# Mutations in a nanobody modelled against a bacterial HNH endonuclease

Target, a bacterial HNH endonuclease: MAMARHKSRRDFLTGEDFLKAEREKARKLRQTKWWRRKCASGICYYCGRKFKPSELTMDHLIPLAQGGKSVRENLVPACKECNNKKKYLMPWEWDEYLARLKGGTNES

Starting binder, a nanobody (VHH): QVQLQESGGGLVQAGGSLRLSCAASGNISSILAVGWYRQAPGKEREFVAGIYGGITKYADSVKGRFTISRDNAKNTVYLQMNSLKPEDTAVYYCAAWVDRGGAKYWGQGTQVTVSS

The target site comprised helical residues Lys86, Pro91, Trp92, Glu93, Trp94, Asp95 and Leu98, and loop residues Tyr46, Leu61, Ile62, Pro63, Gln66, Leu89 and Met90. All structures and binding effects described here were computed, and none was measured.

Residues were numbered sequentially along each chain, not by an antibody scheme. Each step mutated the nanobody and was compared with the template, the best design up to that point. The starting template had no reliably modelled binding orientation.

## Step 1. Val98Phe and Arg100Glu

Neither CDR3 residue had assignable contacts. Predicted binding was weaker with the larger ring and the reversed charge. The complex remained undefined and offered no structural explanation.

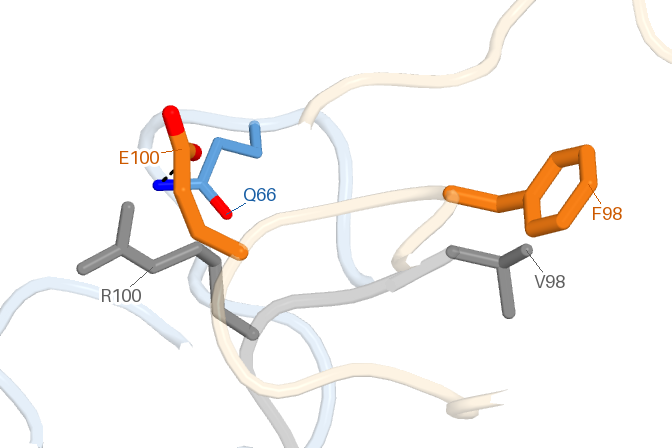
Val98Phe and Arg100Glu with target Gln66, the old binder overlaid on the new pose; old side chains are gray, new ones orange and target residues blue. These views use one predicted model apiece and draw its polar contacts as dashes; the text goes by what most predictions agree on, which may be fewer bonds.

## Step 2. Ile31Arg and Arg100His

These CDR1 and CDR3 residues likewise had no known partners. Predicted affinity was essentially unchanged. Adding a positive charge in one loop and removing one from the other left the orientation uncertain.

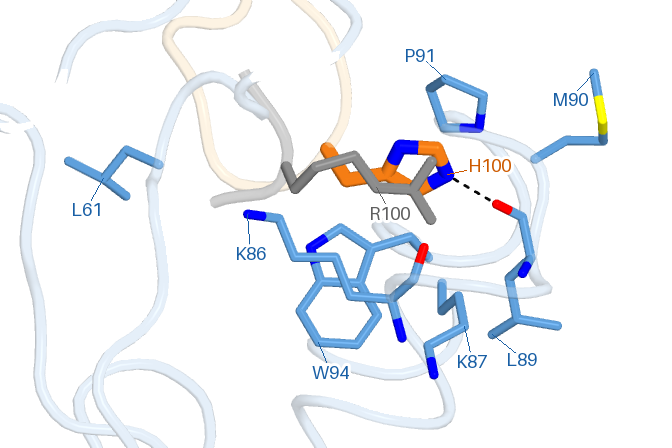
Arg100His with target Leu61, Lys86, Pro91 and Trp94.

## Step 3. Gly50Ile

Gly50, in CDR2, could not be placed against the target. The mutation was predicted to destabilize the complex. The branched side chain may have lacked room, but no dependable model showed this.

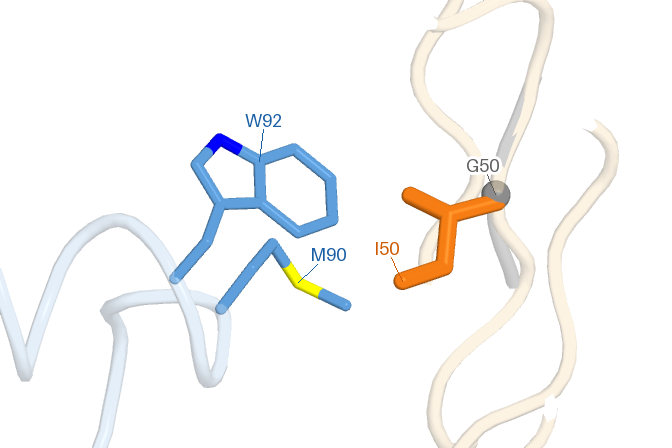
Gly50Ile with target Met90 and Trp92, the old binder overlaid on the new pose.

## Step 4. Ile31Leu, Gly50Lys and Ile55Thr

One CDR1 and two CDR2 residues were replaced, all without established contacts. The variant was predicted to bind worse. Its orientation was unresolved, although a larger residue at position 50 had now twice accompanied a decline.

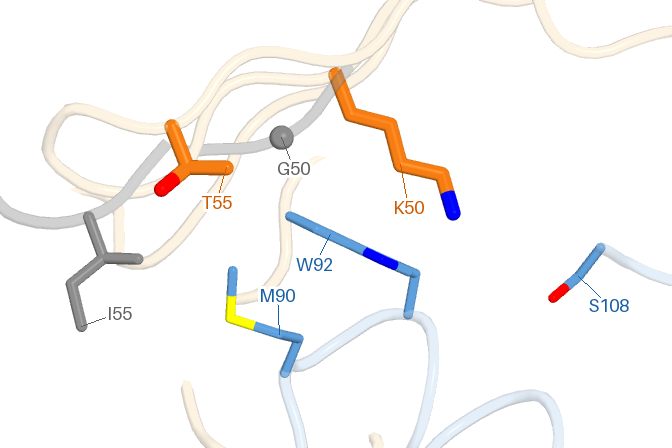
Gly50Lys and Ile55Thr with target Met90, Trp92 and Ser108.

## Step 5. Lys57Asn and Arg100Met

Two basic residues without defined partners, in CDR2 and CDR3, were made neutral. Predicted binding was far stronger, and this variant became the template.

A well-defined interface appeared. Asn57 packed against target Trp92 and hydrogen-bonded to it. Met100 lay against target Pro63, Lys86, Pro91 and Trp94, while its backbone hydrogen-bonded to Trp94 and to the Leu61 backbone. Flexible, nonpolar methionine plausibly suited this largely hydrophobic patch, and losing arginine may have relieved repulsion from Lys86. Neither mutation was tested alone.

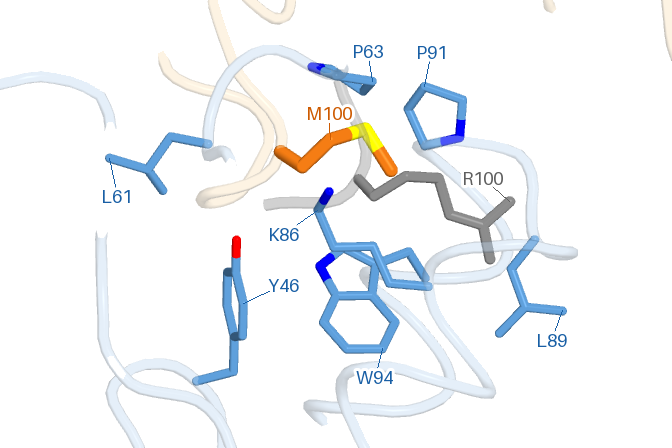
Arg100Met with target Leu61, Pro63, Lys86, Pro91 and Trp94.

## Step 6. Ile51Tyr

Ile51, in CDR2, only grazed target Trp92. The mutation was expected to enhance affinity and was carried forward. Tyr51 made equally marginal contact, so direct packing did not explain the gain; the ring may instead have supported the loop.

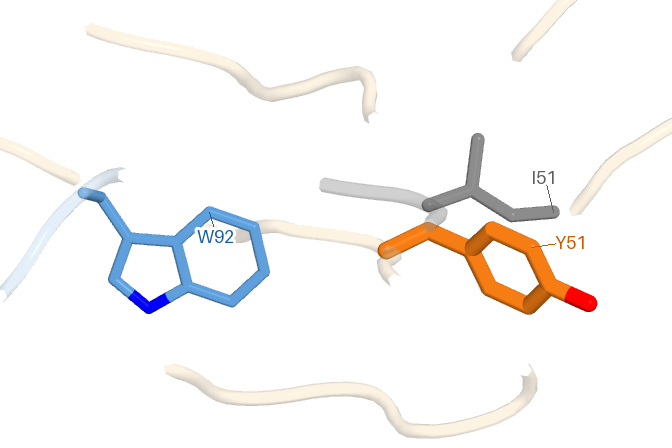
Ile51Tyr with target Trp92.

## Step 7. Leu32Gln, Gly50Phe and Gly102Ile

Leu32, in CDR1, packed against target Gln66, while Gly50 and Gly102 (CDR3) lightly brushed target Trp92 and Asp95, respectively. Predicted affinity was much lower. The binder no longer had a reliable orientation, perhaps because bulky groups replaced two glycines close to the target, or because position 32 became polar.

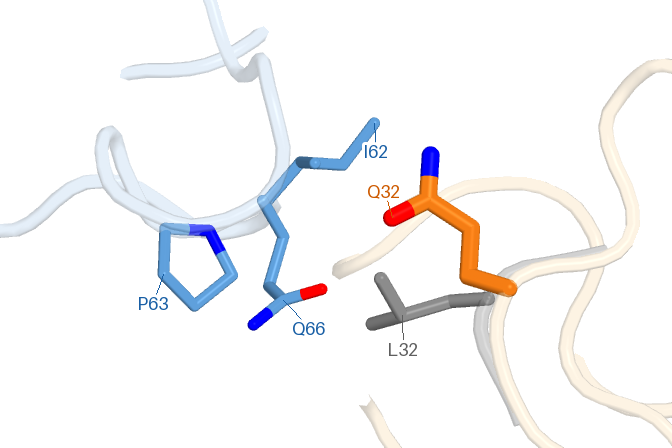
Leu32Gln with target Ile62, Pro63 and Gln66, the variant overlaid on the template pose.

## Step 8. Tyr52Leu and Met100Leu

Tyr52, in CDR2, spanned target Gln66, Met90, Pro91 and Trp92, and Met100 occupied the patch beside target Trp94. The pair was predicted to destabilize the complex severely.

Leu52 retained only Met90 and Trp92, and Leu100 only Pro91. The binder shifted, losing its backbone bond to target Leu61 and trading its Trp97 and Ala103 contacts with target Asp95 for ones from Tyr37 and Lys104. Leucine, though hydrophobic, probably lacked the reach needed at one or both positions.

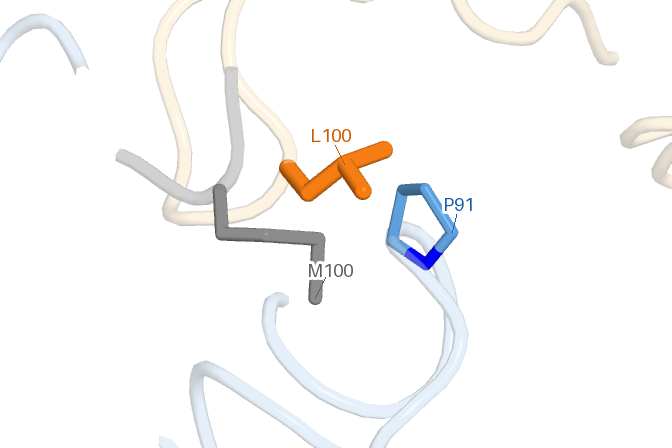
Met100Leu with target Pro91, the old binder overlaid on the new pose.

## Step 9. Leu32Val, Ala33Ser and Tyr52Glu

Leu32 and Tyr52 both touched target Gln66, and Ala33, in CDR1, rested on target Pro91. This variant was predicted to bind far worse.

Ser33 kept its contact, but Val32 had no stable partner and Glu52 reached only target Met90 and Trp92. The binder moved, and its CDR3 released target Leu61. A shorter residue at 32 and a carboxylate on a nonpolar surface were both plausible causes.

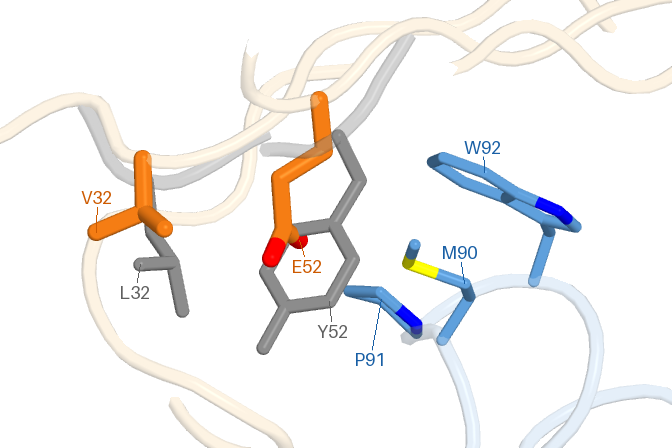
Tyr52Glu and Leu32Val with target Met90, Pro91 and Trp92, the old binder overlaid on the new pose.

## Step 10. Leu32Gln, Gly53Ser and Asn57His

Leu32 packed on target Gln66, which Gly53 in CDR2 just reached, and Asn57 lay against target Trp92. Predicted binding was much weaker.

His57 packed on Trp92 and hydrogen-bonded to it, but Gln32 scarcely met Gln66, and Ser53 had no consistent contact. In the shifted complex, Tyr52 also left Gln66 and CDR3 lost target Leu61. The damage therefore seemed to lie on the Gln66 side of the site.

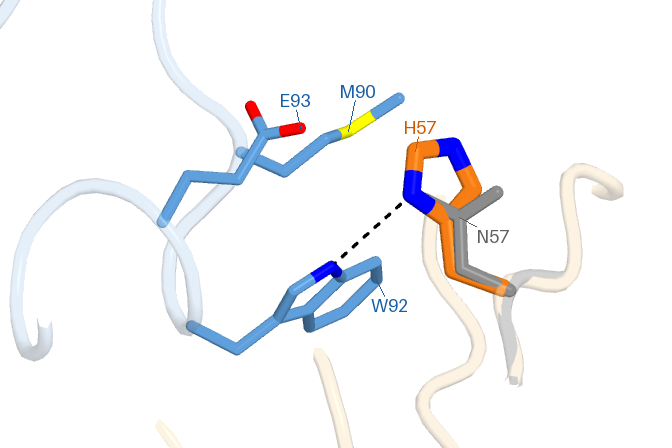
Asn57His with target Met90, Trp92 and Glu93, the old binder overlaid on the new pose.

## Step 11. Leu32Glu

Leu32, still packed against target Gln66, was changed alone. The mutation was expected to reduce affinity sharply. No trustworthy binding mode remained, suggesting that this position needed nonpolar packing or tolerated a negative charge poorly, despite its polar partner.

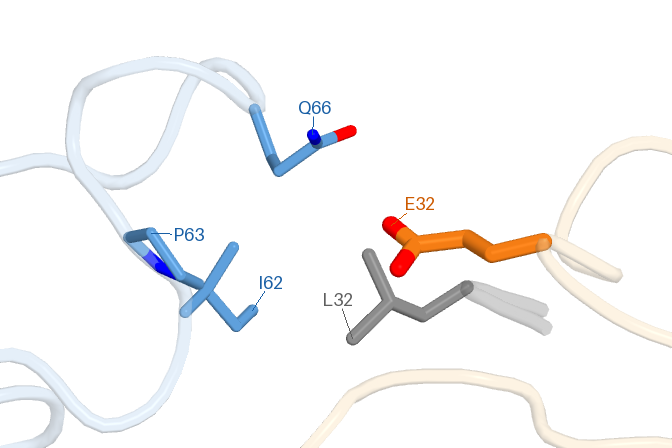
Leu32Glu with target Ile62, Pro63 and Gln66.

## Step 12. Tyr52Trp, Asn57Tyr and Asp99Ile

Tyr52 bridged target Gln66 and the Met90–Trp92 segment, Asn57 touched target Trp92, and Asp99 in CDR3 packed on target Leu61. Predicted affinity fell greatly. The complex became ill-defined; the larger rings may have crowded the interface, or isoleucine may have distorted CDR3.

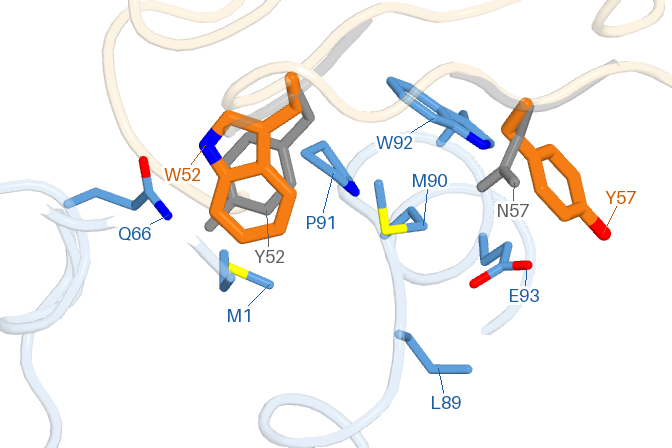
Tyr52Trp and Asn57Tyr with target Gln66, Met90, Pro91 and Trp92, the variant overlaid on the template pose.

## Step 13. Asn57Ile and Met100Trp

Asn57 contacted target Trp92, while Met100 combined side-chain packing with backbone bonds to target Leu61 and Trp94. The variant was predicted to bind much worse.

Ile57 added target Met90, and Trp100 added target Tyr46 and Met90, but the Leu61 bond disappeared. The rigid indole may have displaced the backbone, at a cost that broader packing could not repay. An effect of Ile57 could not be excluded.

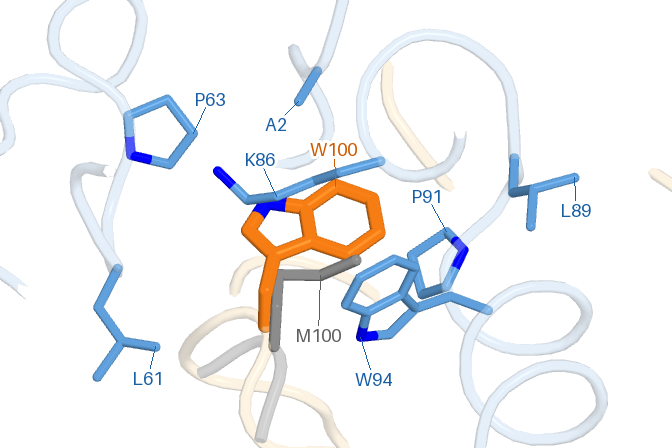
Met100Trp with target Leu61, Pro63, Lys86, Pro91 and Trp94.

## Step 14. Asn57Tyr and Ala103Met

Asn57 lay on target Trp92, and the backbone of Ala103, in CDR3, hydrogen-bonded to target Asp95. Predicted binding was about the same, and the template was kept.

Tyr57 covered target Met90 and Trp92, while Met103 found no lasting partner. As the binder shifted, Ile55 lost Met90 and Lys104 formed a salt bridge with Asp95. Gains and losses may have cancelled, and Tyr57 alone now seemed an unlikely explanation for step 12.

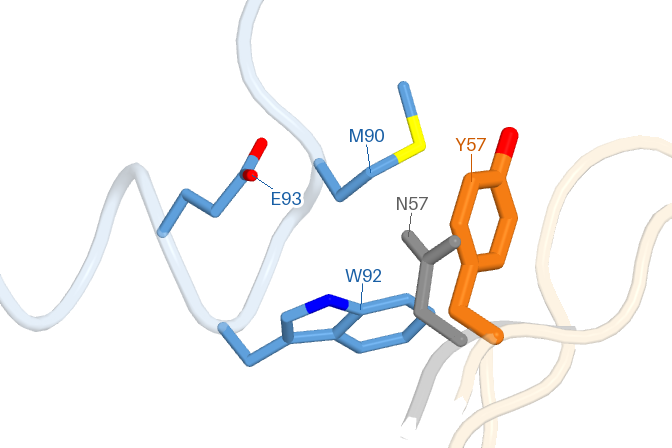
Asn57Tyr with target Met90, Trp92 and Glu93.

## Step 15. Tyr51Trp and Tyr52Ile

Tyr51 skimmed target Trp92, whereas Tyr52 packed broadly from Gln66 to Trp92. The mutations were predicted to destabilize the complex greatly. The orientation could no longer be assigned, consistent with a need for the Tyr52 ring, although Trp51 may also have disturbed CDR2.

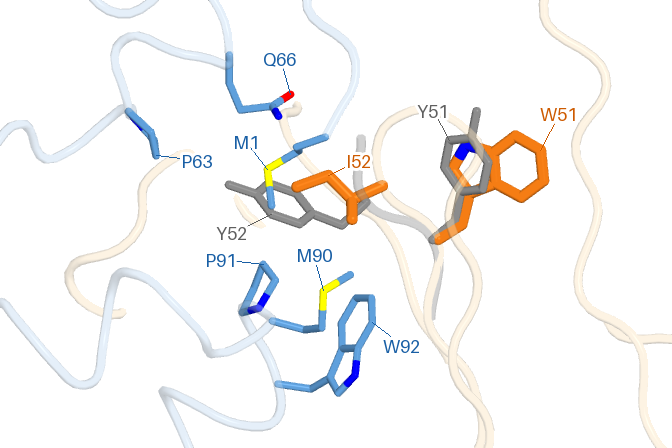
Tyr51Trp and Tyr52Ile with target Gln66, Met90, Pro91 and Trp92, the variant overlaid on the template pose.

## Step 16. Leu32Ile, Ile55Gln and Ala103Ser

Leu32 packed on target Gln66, Ile55 packed on target Met90, and the Ala103 backbone bonded to target Asp95. Predicted affinity was higher, and all three mutations entered the template.

Ile32 preserved the Gln66 packing, Gln55 only grazed Met90, and Ser103 had no steady partner. Binder Lys104 gained a salt bridge to Asp95. This may have helped, but it had also appeared in steps 8, 9, 10 and 14 without any improvement. No single mutation could be credited.

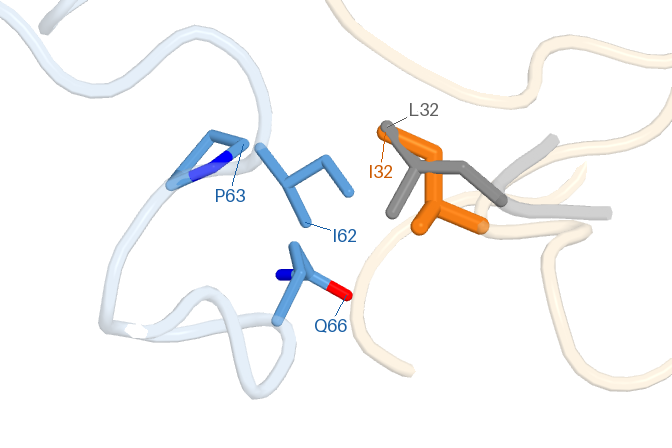
Leu32Ile with target Ile62, Pro63 and Gln66.

## Step 17. Tyr51Leu and Tyr52Leu

Tyr51 made marginal contact with target Trp92, and Tyr52 covered target Gln66, Met90, Pro91 and Trp92. Predicted binding was far weaker. The binder shifted, with Leu51 still brushing Trp92 and Leu52 retaining only Met90. As in step 8, leucine apparently could not replace the broad aromatic face at 52.

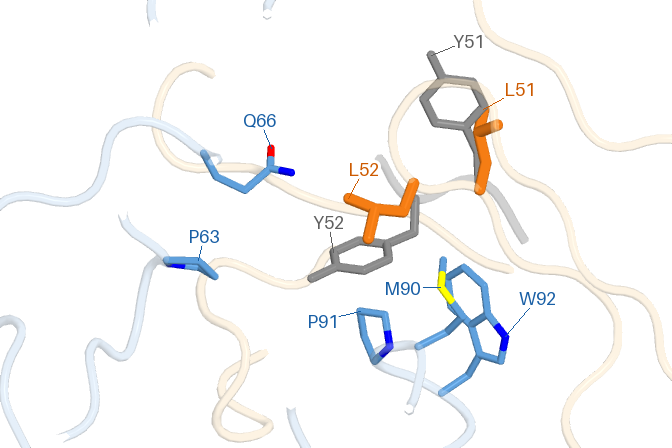
Tyr51Leu and Tyr52Leu with target Gln66, Met90, Pro91 and Trp92.

## The best design

The step 16 design was the best overall: QVQLQESGGGLVQAGGSLRLSCAASGNISSIIAVGWYRQAPGKEREFVAGYYGGQTNYADSVKGRFTISRDNAKNTVYLQMNSLKPEDTAVYYCAAWVDMGGSKYWGQGTQVTVSS

It carried Leu32Ile, Ile51Tyr, Ile55Gln, Lys57Asn, Arg100Met and Ala103Ser. It had a well-defined modelled interface and was predicted to bind far better than the starting nanobody.

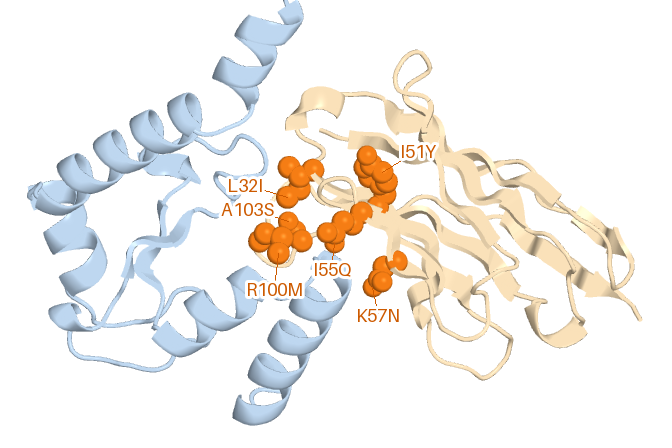
The final complex, with the target pale blue, the binder pale orange and side chains differing from the start shown as orange spheres.

## What the target favored

The predictions favored a binder that covered target Pro91 and Trp92, using Ala33, framework Phe47, Tyr52, Asn57 and Trp97, while CDR3 held target Leu61 and Trp94. Position 100 was best served by slender, flexible methionine, with both backbone bonds intact. Position 52 favored tyrosine, which reached from target Gln66 to Trp92. Every replacement of either residue accompanied a large predicted loss, although always alongside other mutations.

Position 32 favored leucine or isoleucine against target Gln66, and position 51 favored tyrosine over isoleucine. Position 57 accommodated neutral asparagine or, in one combination, tyrosine. Binder Asp99 packed on target Leu61 and Ile62, while Trp97 and Lys104 supplied a hydrogen bond and a salt bridge to target Asp95.

The predictions argued against glutamate at 32 and, less directly, against glutamine or valine there and large side chains at Gly50. Added contacts did not make up for losing the backbone bond to target Leu61 in any variant.